# Mutating a minibinder against UbiE

The target is the ubiquinone/menaquinone biosynthesis C-methyltransferase UbiE.

Target sequence: MKKANFGFKEVEETKKEKLVQNVFTTVASKYDIMNDVMSFGLHHIWKDMVIEEIKPSYYDTLLDVACGTGDISRKFLEAGGKEAYLCDLNQAMLDAGKQKMLDEYAYLNNKMHYICGNAESLPFKDNSFGYYTISFGIRNVTHIDKALKEAHRVLKKGGKFICLELCSTHEGLIRKFYDFYSFKVIPKIGKMITGSEDSYSYLVESIRKFPKPEKFSLMIENAGFDNIKYRTLTFGVVAIHTAYKVRD

Starting binder sequence: GDDDDEEDKDAIQFVIVLLAMAVTPRQLDIVRVLIKQLIEDGVDPRAIRQGIKNALKDEDGALYKNYREQIRLGNEDYIKNVAEILEELEEAAQ

Modelled complex:
């Protein structure tokens, strides 16, 4: 049986998806708090930078994969985008996000299309979208290469792939405090909020197992993308990768 | 020793940096958990409190600037929470 990483643990590859989904089902009702804890509230700034990579216009369509409660799609539509497809494998996340959007952003509701779907096998036709985003989701995917190939497949020629993900490229003193925060503080706050220290430990541990930005860029290239670039933000805590579909 | 003092100074600086970045009650609650963990790890609450007070008076520093900006914006929650953190640190020092 092939093995896969679930945080620092090795599990059977066929069981990883369910284990990851249990984590997100556990945190779904407190998802906004989880994001704030994981990022010290900075995730909104980083998500705004994803929108700056798009600069949405009235004709743009977005596929937001691993959308969670829908922050990226909401920001895209607020910035003038035409419509957004919110895709997540976790139904509890989609339900929480739909309720949040109805409660706080009802005027955008007719531009939001919710789909329960797997990043490794997306329920969309080839060449369907101008933009593909995945924010804080790719590190949880069992087969990153399959997800990247699906992202390439569903983008139109000229379409843009944007990935925002936590990374661990920081050094020195910042690394020491990032490690302390990530392994000591975040899980304790998570236990207080959700009763599940293990769910937050997984979220932190998965960051360490995700490829470094240079290796991830090579994986994006291997999926068929061109013009791959990345930049790190917040002293190496997060990276944005961008790439284009030039050819099928 | 010298190594302990250096690590304590680095830890206190981290608290100050997070306070300088904070604007919401949730961010300030996270800072409280960090402070509690540092005290449990042996950092002197008196030193933490004094570091924050010094940074609040340093007109060239990021915490001073953020504190003044939150006053300008009328963010009463921020001002109240910073005062409460200082009181909690004084109580922990007893």
């Amino acid at each position: 049986m092939k093995k896969a990483n679930f945080g620092f643990k090795e599990v059977e590859e066929t069981k990883k998806e369910k284990l990851v989904q249990n984590v997100f089902t556990t945190v779904a009702s407190k998802y906004d708090i989880m994001n704030d804890v994981m990022s010290f509230g900075l995730h909104h700034i980083w998500k705004d930078m994803v929108i700056e990579e798009i600069k949405p216009s009235y004709y743009d369509t977005l596929l937001d994969v691993a959308c969670g409660t829908g922050d990226i799609s909401r920001k895209f539509l607020e910035a003038g985008g035409k419509e957004a497809y919110l895709c997540d494998l976790n139904q509890a996340m989609l339900d929480a996000g739909k309720q949040k959007m109805l409660d706080e952003y009802a005027y955008l509701n007719n531009k939001m299309h919710y789909i329960c779907g797997n990043a490794e096998s997306l329920p969309f036709k080839d060449n369907s979208f101008g933009y593909y985003t995945i924010s804080f989701g790719i590190r949880n995917v069992t087969h990153i290469d399959k997800a990247l190939k699906e992202a390439h497949r569903v983008l139109k020629k000229g379409g843009k792939f944007i990935c925002l993900e936590l990374c661990s490229t920081h050094e020195g003193l910042i690394r020491k405090f990032y490690d302390f925060y990530s392994f000591k503080v975040i899980p304790k706050i998570g236990k207080m909020i959700t009763g599940s220290e293990d769910s937050y430990s997984y979220l932190v541990e998965s960051i360490r197992k995700f490829p470094k930005p240079e290796k991830f860029s090579l994986m994006i290239e291997n999926a068929g993308f061109d013009n791959i670039k990345y930049r790190t933000l917040t002293f190496g805590v997060v990276a944005i990768h961008t790439a284009y579909k030039v050819r099928d | 020793g010298d190594d302990d003092d250096e690590e304590d100074k680095d830890a206190i600086q981290f608290v100050i940096v997070l306070l300088a970045m904070a604007v919401t009650p949730r961010q300030l609650d996270i800072v409280r958990v960090l402070i509690k963990q540092l005290i449990e790890d042996g950092v002197d609450p008196r030193a933490i409190r004094q570091g924050i007070k010094n940074a609040l008076k340093d007109e060239d520093g990021a915490l001073y600037k953020n504190y003044r900006e939150q006053i300008r914006l009328g963010n009463e929650d921020y001002i109240k929470n910073v005062a409460e953190i200082l009181e909690e640190l004084e109580e922990a020092a007893q």

All structures and outcomes here are a model's predictions, plausible but never measured.

## The aromatic surface around target F177, F180 and Y181

In the starting binder, F14 rests against target F177, and I30 against target F40 and Y181. What happens with F to L at position 14 and I to L at position 30?

This candidate scores below the start, which remains the current lead. The model cannot place it reliably, so there are no new contacts to read. Both positions stay hydrophobic, which suggests that side-chain shape matters at one or both.

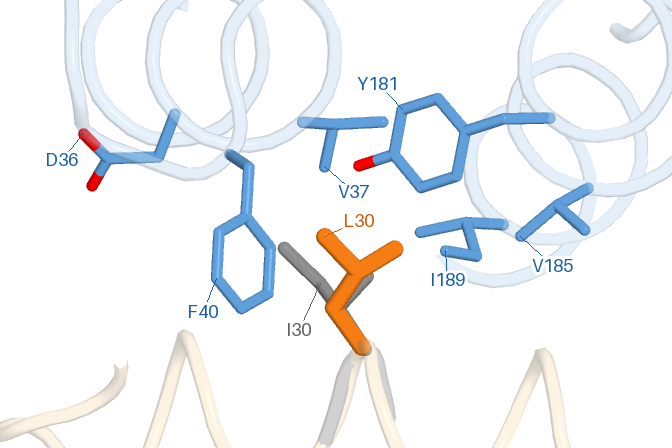
I to L at position 30, laid onto the earlier pose, with the old side chain in gray, the new in orange, and target residues including F40, Y181 and I189 in blue. Each close-up shows one of several predicted models, with close polar atoms joined by dashes; the text goes by what most predictions agree on, which may be fewer bonds.

Binder A11, in helix 1, has no lasting contact with the target. How does A to L at position 11 fare?

It outperforms the start in silico and becomes the current lead. L11 now meets target F180, probably because the longer hydrophobic side chain spans a gap that alanine leaves open. In helix 2, binder V33 gains contact with target K188, and binder Q37 and D41 engage target K184, the latter through a salt bridge.

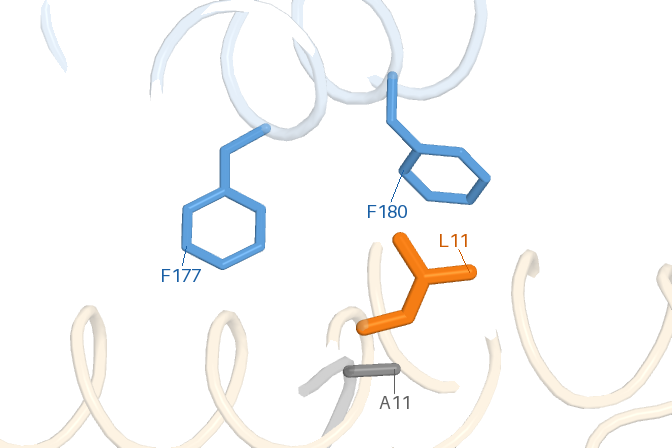
A to L at position 11, with target F177 and F180.

## Helix 2 beside target D36 and F40

Binder D10 touches target L173 and forms a salt bridge with K176. Binder Q27 lies against target F40 and hydrogen-bonds to its backbone. What follows from D to L at position 10 with Q to Y at position 27?

The pair scores far below the current lead, with no dependable binding arrangement. Leucine cannot form the salt bridge, and tyrosine is unlikely to reproduce glutamine's hydrogen bond. Either loss could be responsible.

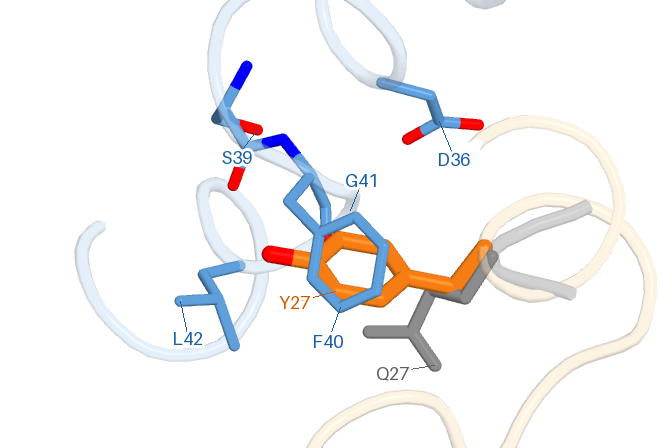
Q to Y at position 27, overlaid on the earlier pose near target S39, F40 and G41.

What if that backbone partner of target F40 changes alone, with Q to D at position 27?

A much weaker binder is expected, and its placement is uncertain. Aspartate is shorter than glutamine, and its charged side chain cannot donate a hydrogen bond. This site probably needs the reach and chemistry of the amide.

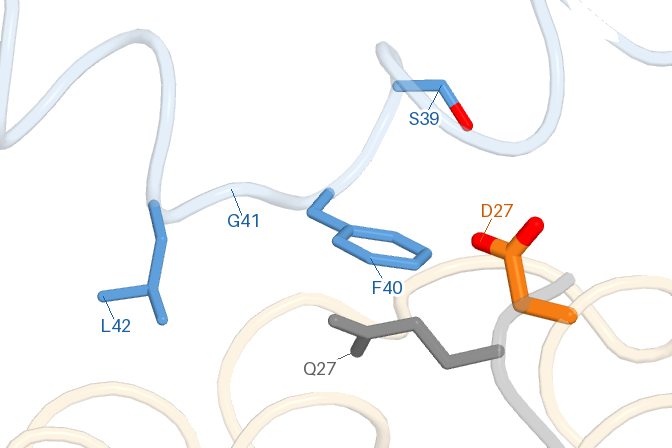
Q to D at position 27, beside target S39, F40, G41 and L42.

Binder R26 contacts target I33 and makes a salt bridge with D36, while binder I30 sits among target F40, Y181 and I189. How do R to Y at position 26 and I to V at position 30 compare?

Together they underperform the current lead by a wide margin in silico, leaving no trustworthy complex. Tyrosine gives up the charge pair, and valine presumably fills less of the hydrophobic site. The two effects cannot be separated here.

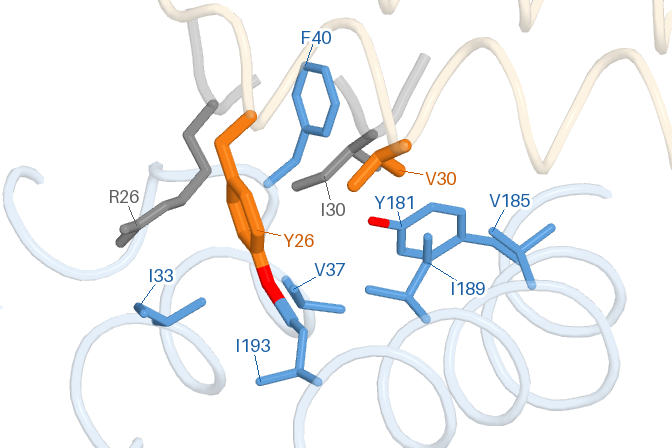
R to Y at position 26 and I to V at position 30, with target I33, V37, F40, Y181 and I189.

## Packing against target F180 and F40

Binder L11 leans on target F180. What does L to V at position 11 do?

The candidate scores far below the current lead, and the model finds no convincing fit. Valine has less reach, but size is an incomplete explanation, since the starting design docks with alanine here. Valine's branching next to the backbone may also suit this helical position poorly.

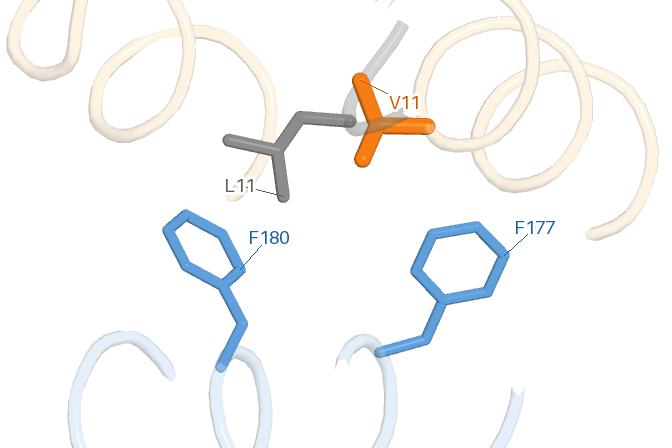
L to V at position 11, with target F177 and F180.

Suppose L to V at position 11, opposite target F180, comes with V to F at position 31, where valine touches target F40. What then?

This too is expected to bind much more weakly than the current lead, and its contacts cannot be assigned. The added ring does not rescue the design. Because the mutation at position 11 is costly alone, the result says little about phenylalanine at 31.

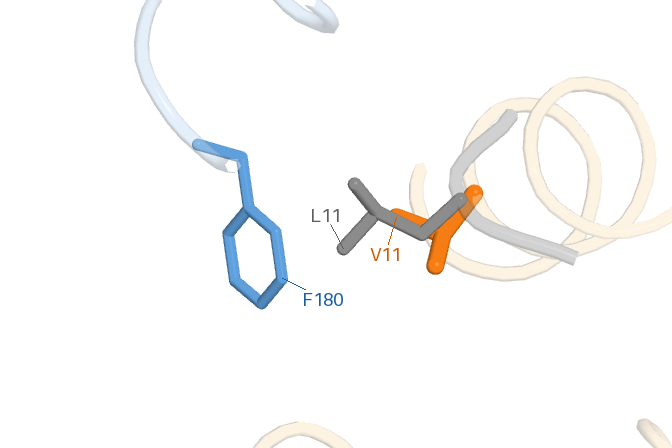
L to V at position 11, superimposed on the earlier pose beside target F180.

Binder A22, in the loop between helices 1 and 2, contacts target F40, and binder L38 contacts target F180. What is the effect of A to F at position 22 with L to I at position 38?

In silico the candidate greatly underperforms the current lead and has no well-defined pose. A large ring may crowd the loop, or isoleucine's different branching may spoil the fit against target F180.

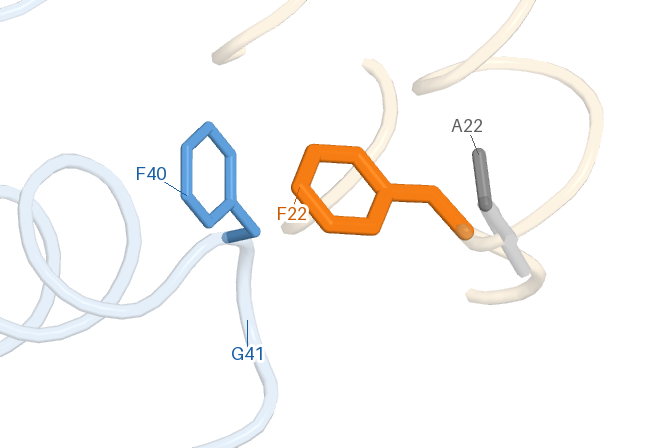
A to F at position 22, near target F40 and G41.

## The neighborhood of target Y181

Binder I30 nestles against target F40, Y181 and I189, whereas binder E69, in helix 4, makes no consistent contact. Where does a candidate with I to T at position 30 and E to K at position 69 rank?

It scores far below the current lead and cannot be docked with confidence. Threonine brings a hydroxyl into hydrophobic surroundings, which seems the likelier cause, although the charge reversal could contribute.

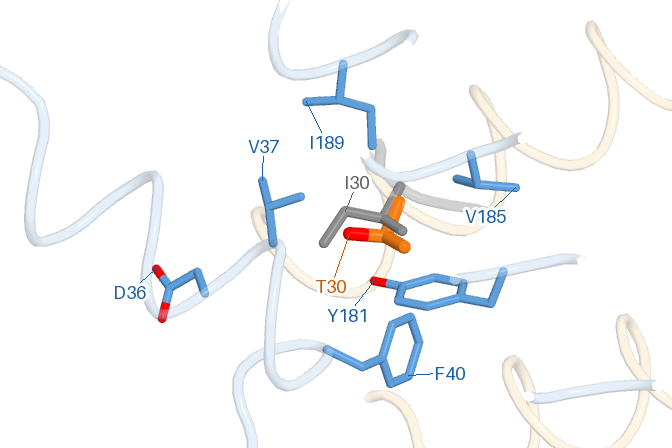
I to T at position 30, laid onto the earlier pose among target V37, F40, Y181 and I189.

On helix 1, binder F14 meets target F177 and Y181, and binder M21 meets target L42. What comes of F to I at position 14 with M to G at position 21?

Predicted binding is far weaker, with no reliable structure of the complex. Isoleucine lacks a flat ring to set against the target's aromatics, while glycine removes a side chain and tends to loosen helices. Both are plausible causes.

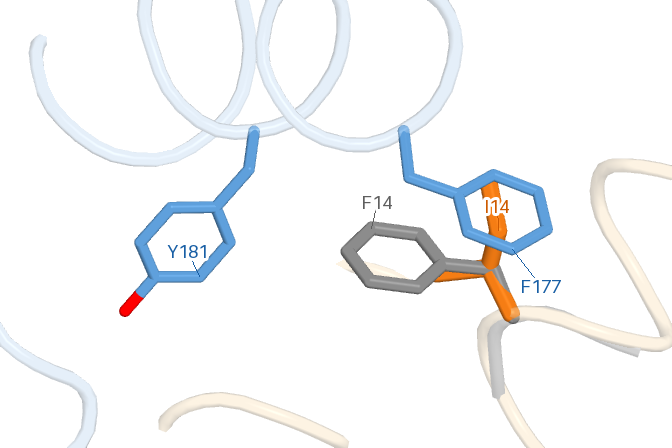
F to I at position 14, overlaid on the earlier pose with target F177 and Y181.

Binder D10 pairs with target K176 and touches L173, and binder I30 lies against target F40, Y181 and I189. How about D to H at position 10 with I to E at position 30?

The candidate scores far below the current lead, and its position on the target is unresolved. Histidine lacks the negative charge for the salt bridge, and glutamate would probably be costly to bury. Position 30 changes only alongside other mutations in these candidates, so the case for isoleucine is suggestive.

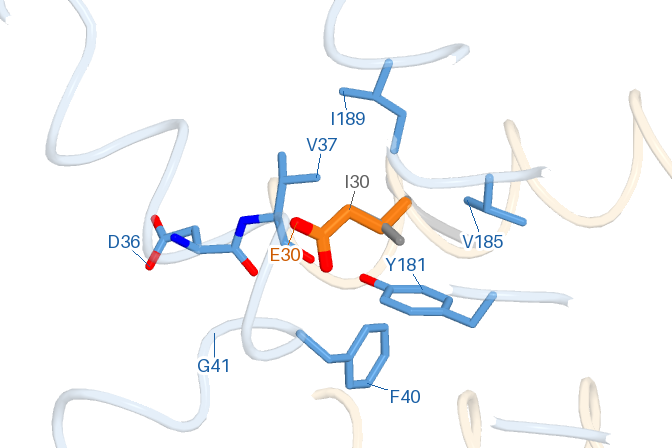
I to E at position 30, superimposed on the earlier pose near target D36, F40, Y181 and I189.

## Helix 2 along target K184, V185 and K188

Binder K36 only grazes target K188. What results from K to Q at position 36?

This candidate outperforms the current lead by a large margin in silico and replaces it, carrying both L11 and Q36. Glutamine still just brushes target K188, but binder Q37 gains contact with that lysine, and binder Q13 with target F177. Packing at position 36 does not explain the gain. More likely, removing a positive charge eases repulsion from the target's lysine.

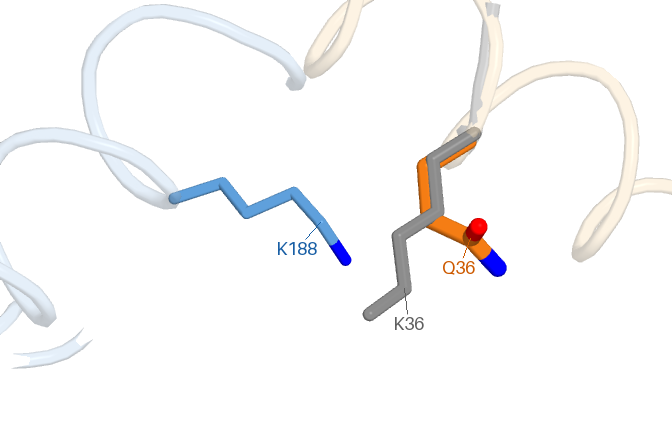
K to Q at position 36, beside target K188.

Binder D41 forms a salt bridge with target K184. How does the design respond to D to Y at position 41?

It is expected to be a far weaker binder than the current lead, and no credible pose emerges. The mutation stands alone, so the lost charge pair is a reasonable explanation, though tyrosine's bulk may add to the cost.

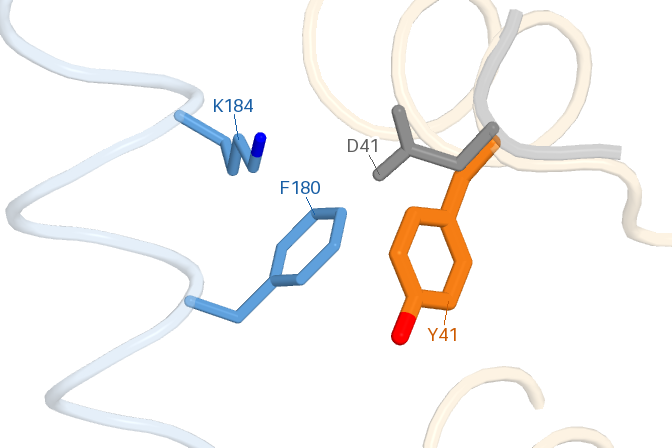
D to Y at position 41, with target F180 and K184.

Binder A22 touches target F40, and binder L34 rests on target F180 and V185. What happens with A to L at position 22 and L to S at position 34?

The combination scores far below the current lead. L22 reaches target F40 and L42, but S34 only skims target F180, Y181 and V185, and the binder shifts. Binder Q27 leaves target F40 and hydrogen-bonds to the backbone of G41 instead. Binder I30 loses target V37, while binder I39 picks up target F6. Small, polar serine probably leaves a hydrophobic site underfilled, though the larger loop residue could also drive the shift.

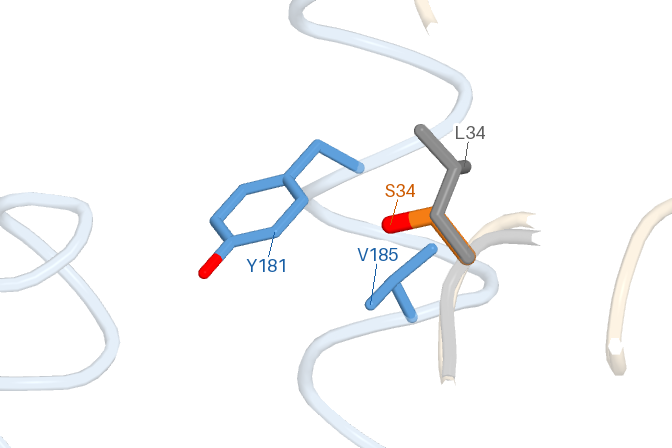
L to S at position 34, with the old binder laid onto the new pose near target Y181 and V185.

With binder L34 on target F180 and V185, and binder Q36 at the fringe of target K188, what do L to V at position 34 and Q to M at position 36 bring?

The candidate scores above the current lead and takes its place. V34 contacts target Y181 and V185, and M36 lies against target F8 and K188. Binder E7 and D10 also gain packing against target K176. Valine, unlike serine, keeps position 34 hydrophobic, and methionine offers nonpolar surface without restoring the positive charge. Either or both may account for the gain.

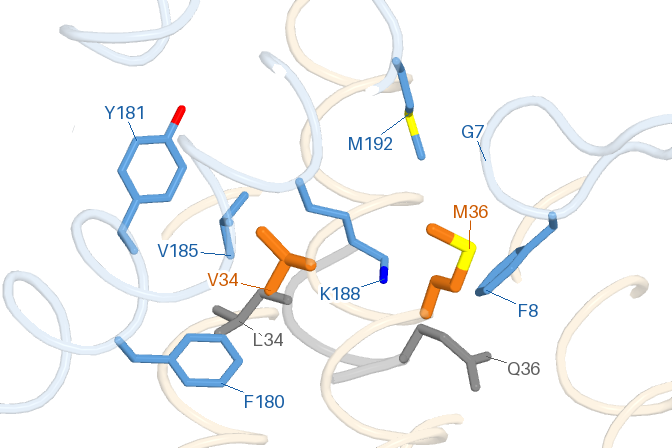
L to V at position 34 and Q to M at position 36, with target F8, Y181, V185 and K188.

## The whole interface

The best design carries A to L at position 11, L to V at position 34 and K to M at position 36. It scores far above the start, and its interface is predicted with confidence.

Final binder sequence: GDDDDEEDKDLIQFVIVLLAMAVTPRQLDIVRVVIMQLIEDGVDPRAIRQGIKNALKDEDGALYKNYREQIRLGNEDYIKNVAEILEELEEAAQ

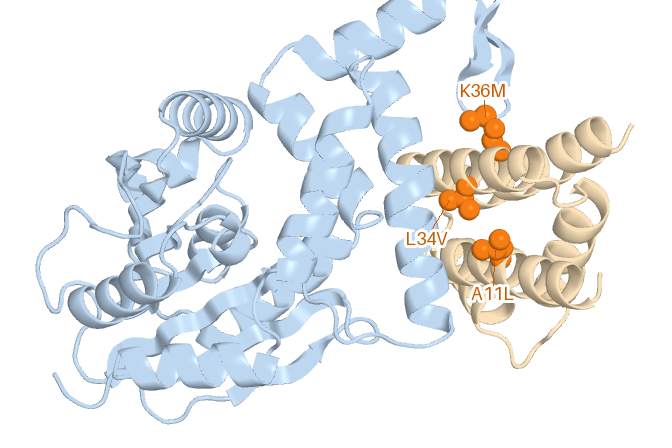
The final complex, with the target in pale blue, the binder in pale orange and the side chains that differ from the start as orange spheres.

The predictions favor two helices presenting closely fitted hydrophobic side chains to target F40, F177, F180 and Y181. The clearest preference in this core is for leucine at binder position 11, over alanine or valine. Paired mutations give more tentative support to an aromatic ring at 14, a small residue at 22, isoleucine at 30, leucine or valine at 34, and leucine at 38.

Around that core, they favor glutamine at binder position 27 for the backbone of target F40, aspartate at 41 for target K184, and an uncharged side chain at 36 beside target K188. The salt bridges from binder D10 to target K176 and from binder R26 to target D36 also appear worth keeping. The predictions argue against polar residues in the core, bulky rings in place of matched polar partners, and a positive charge facing target K188.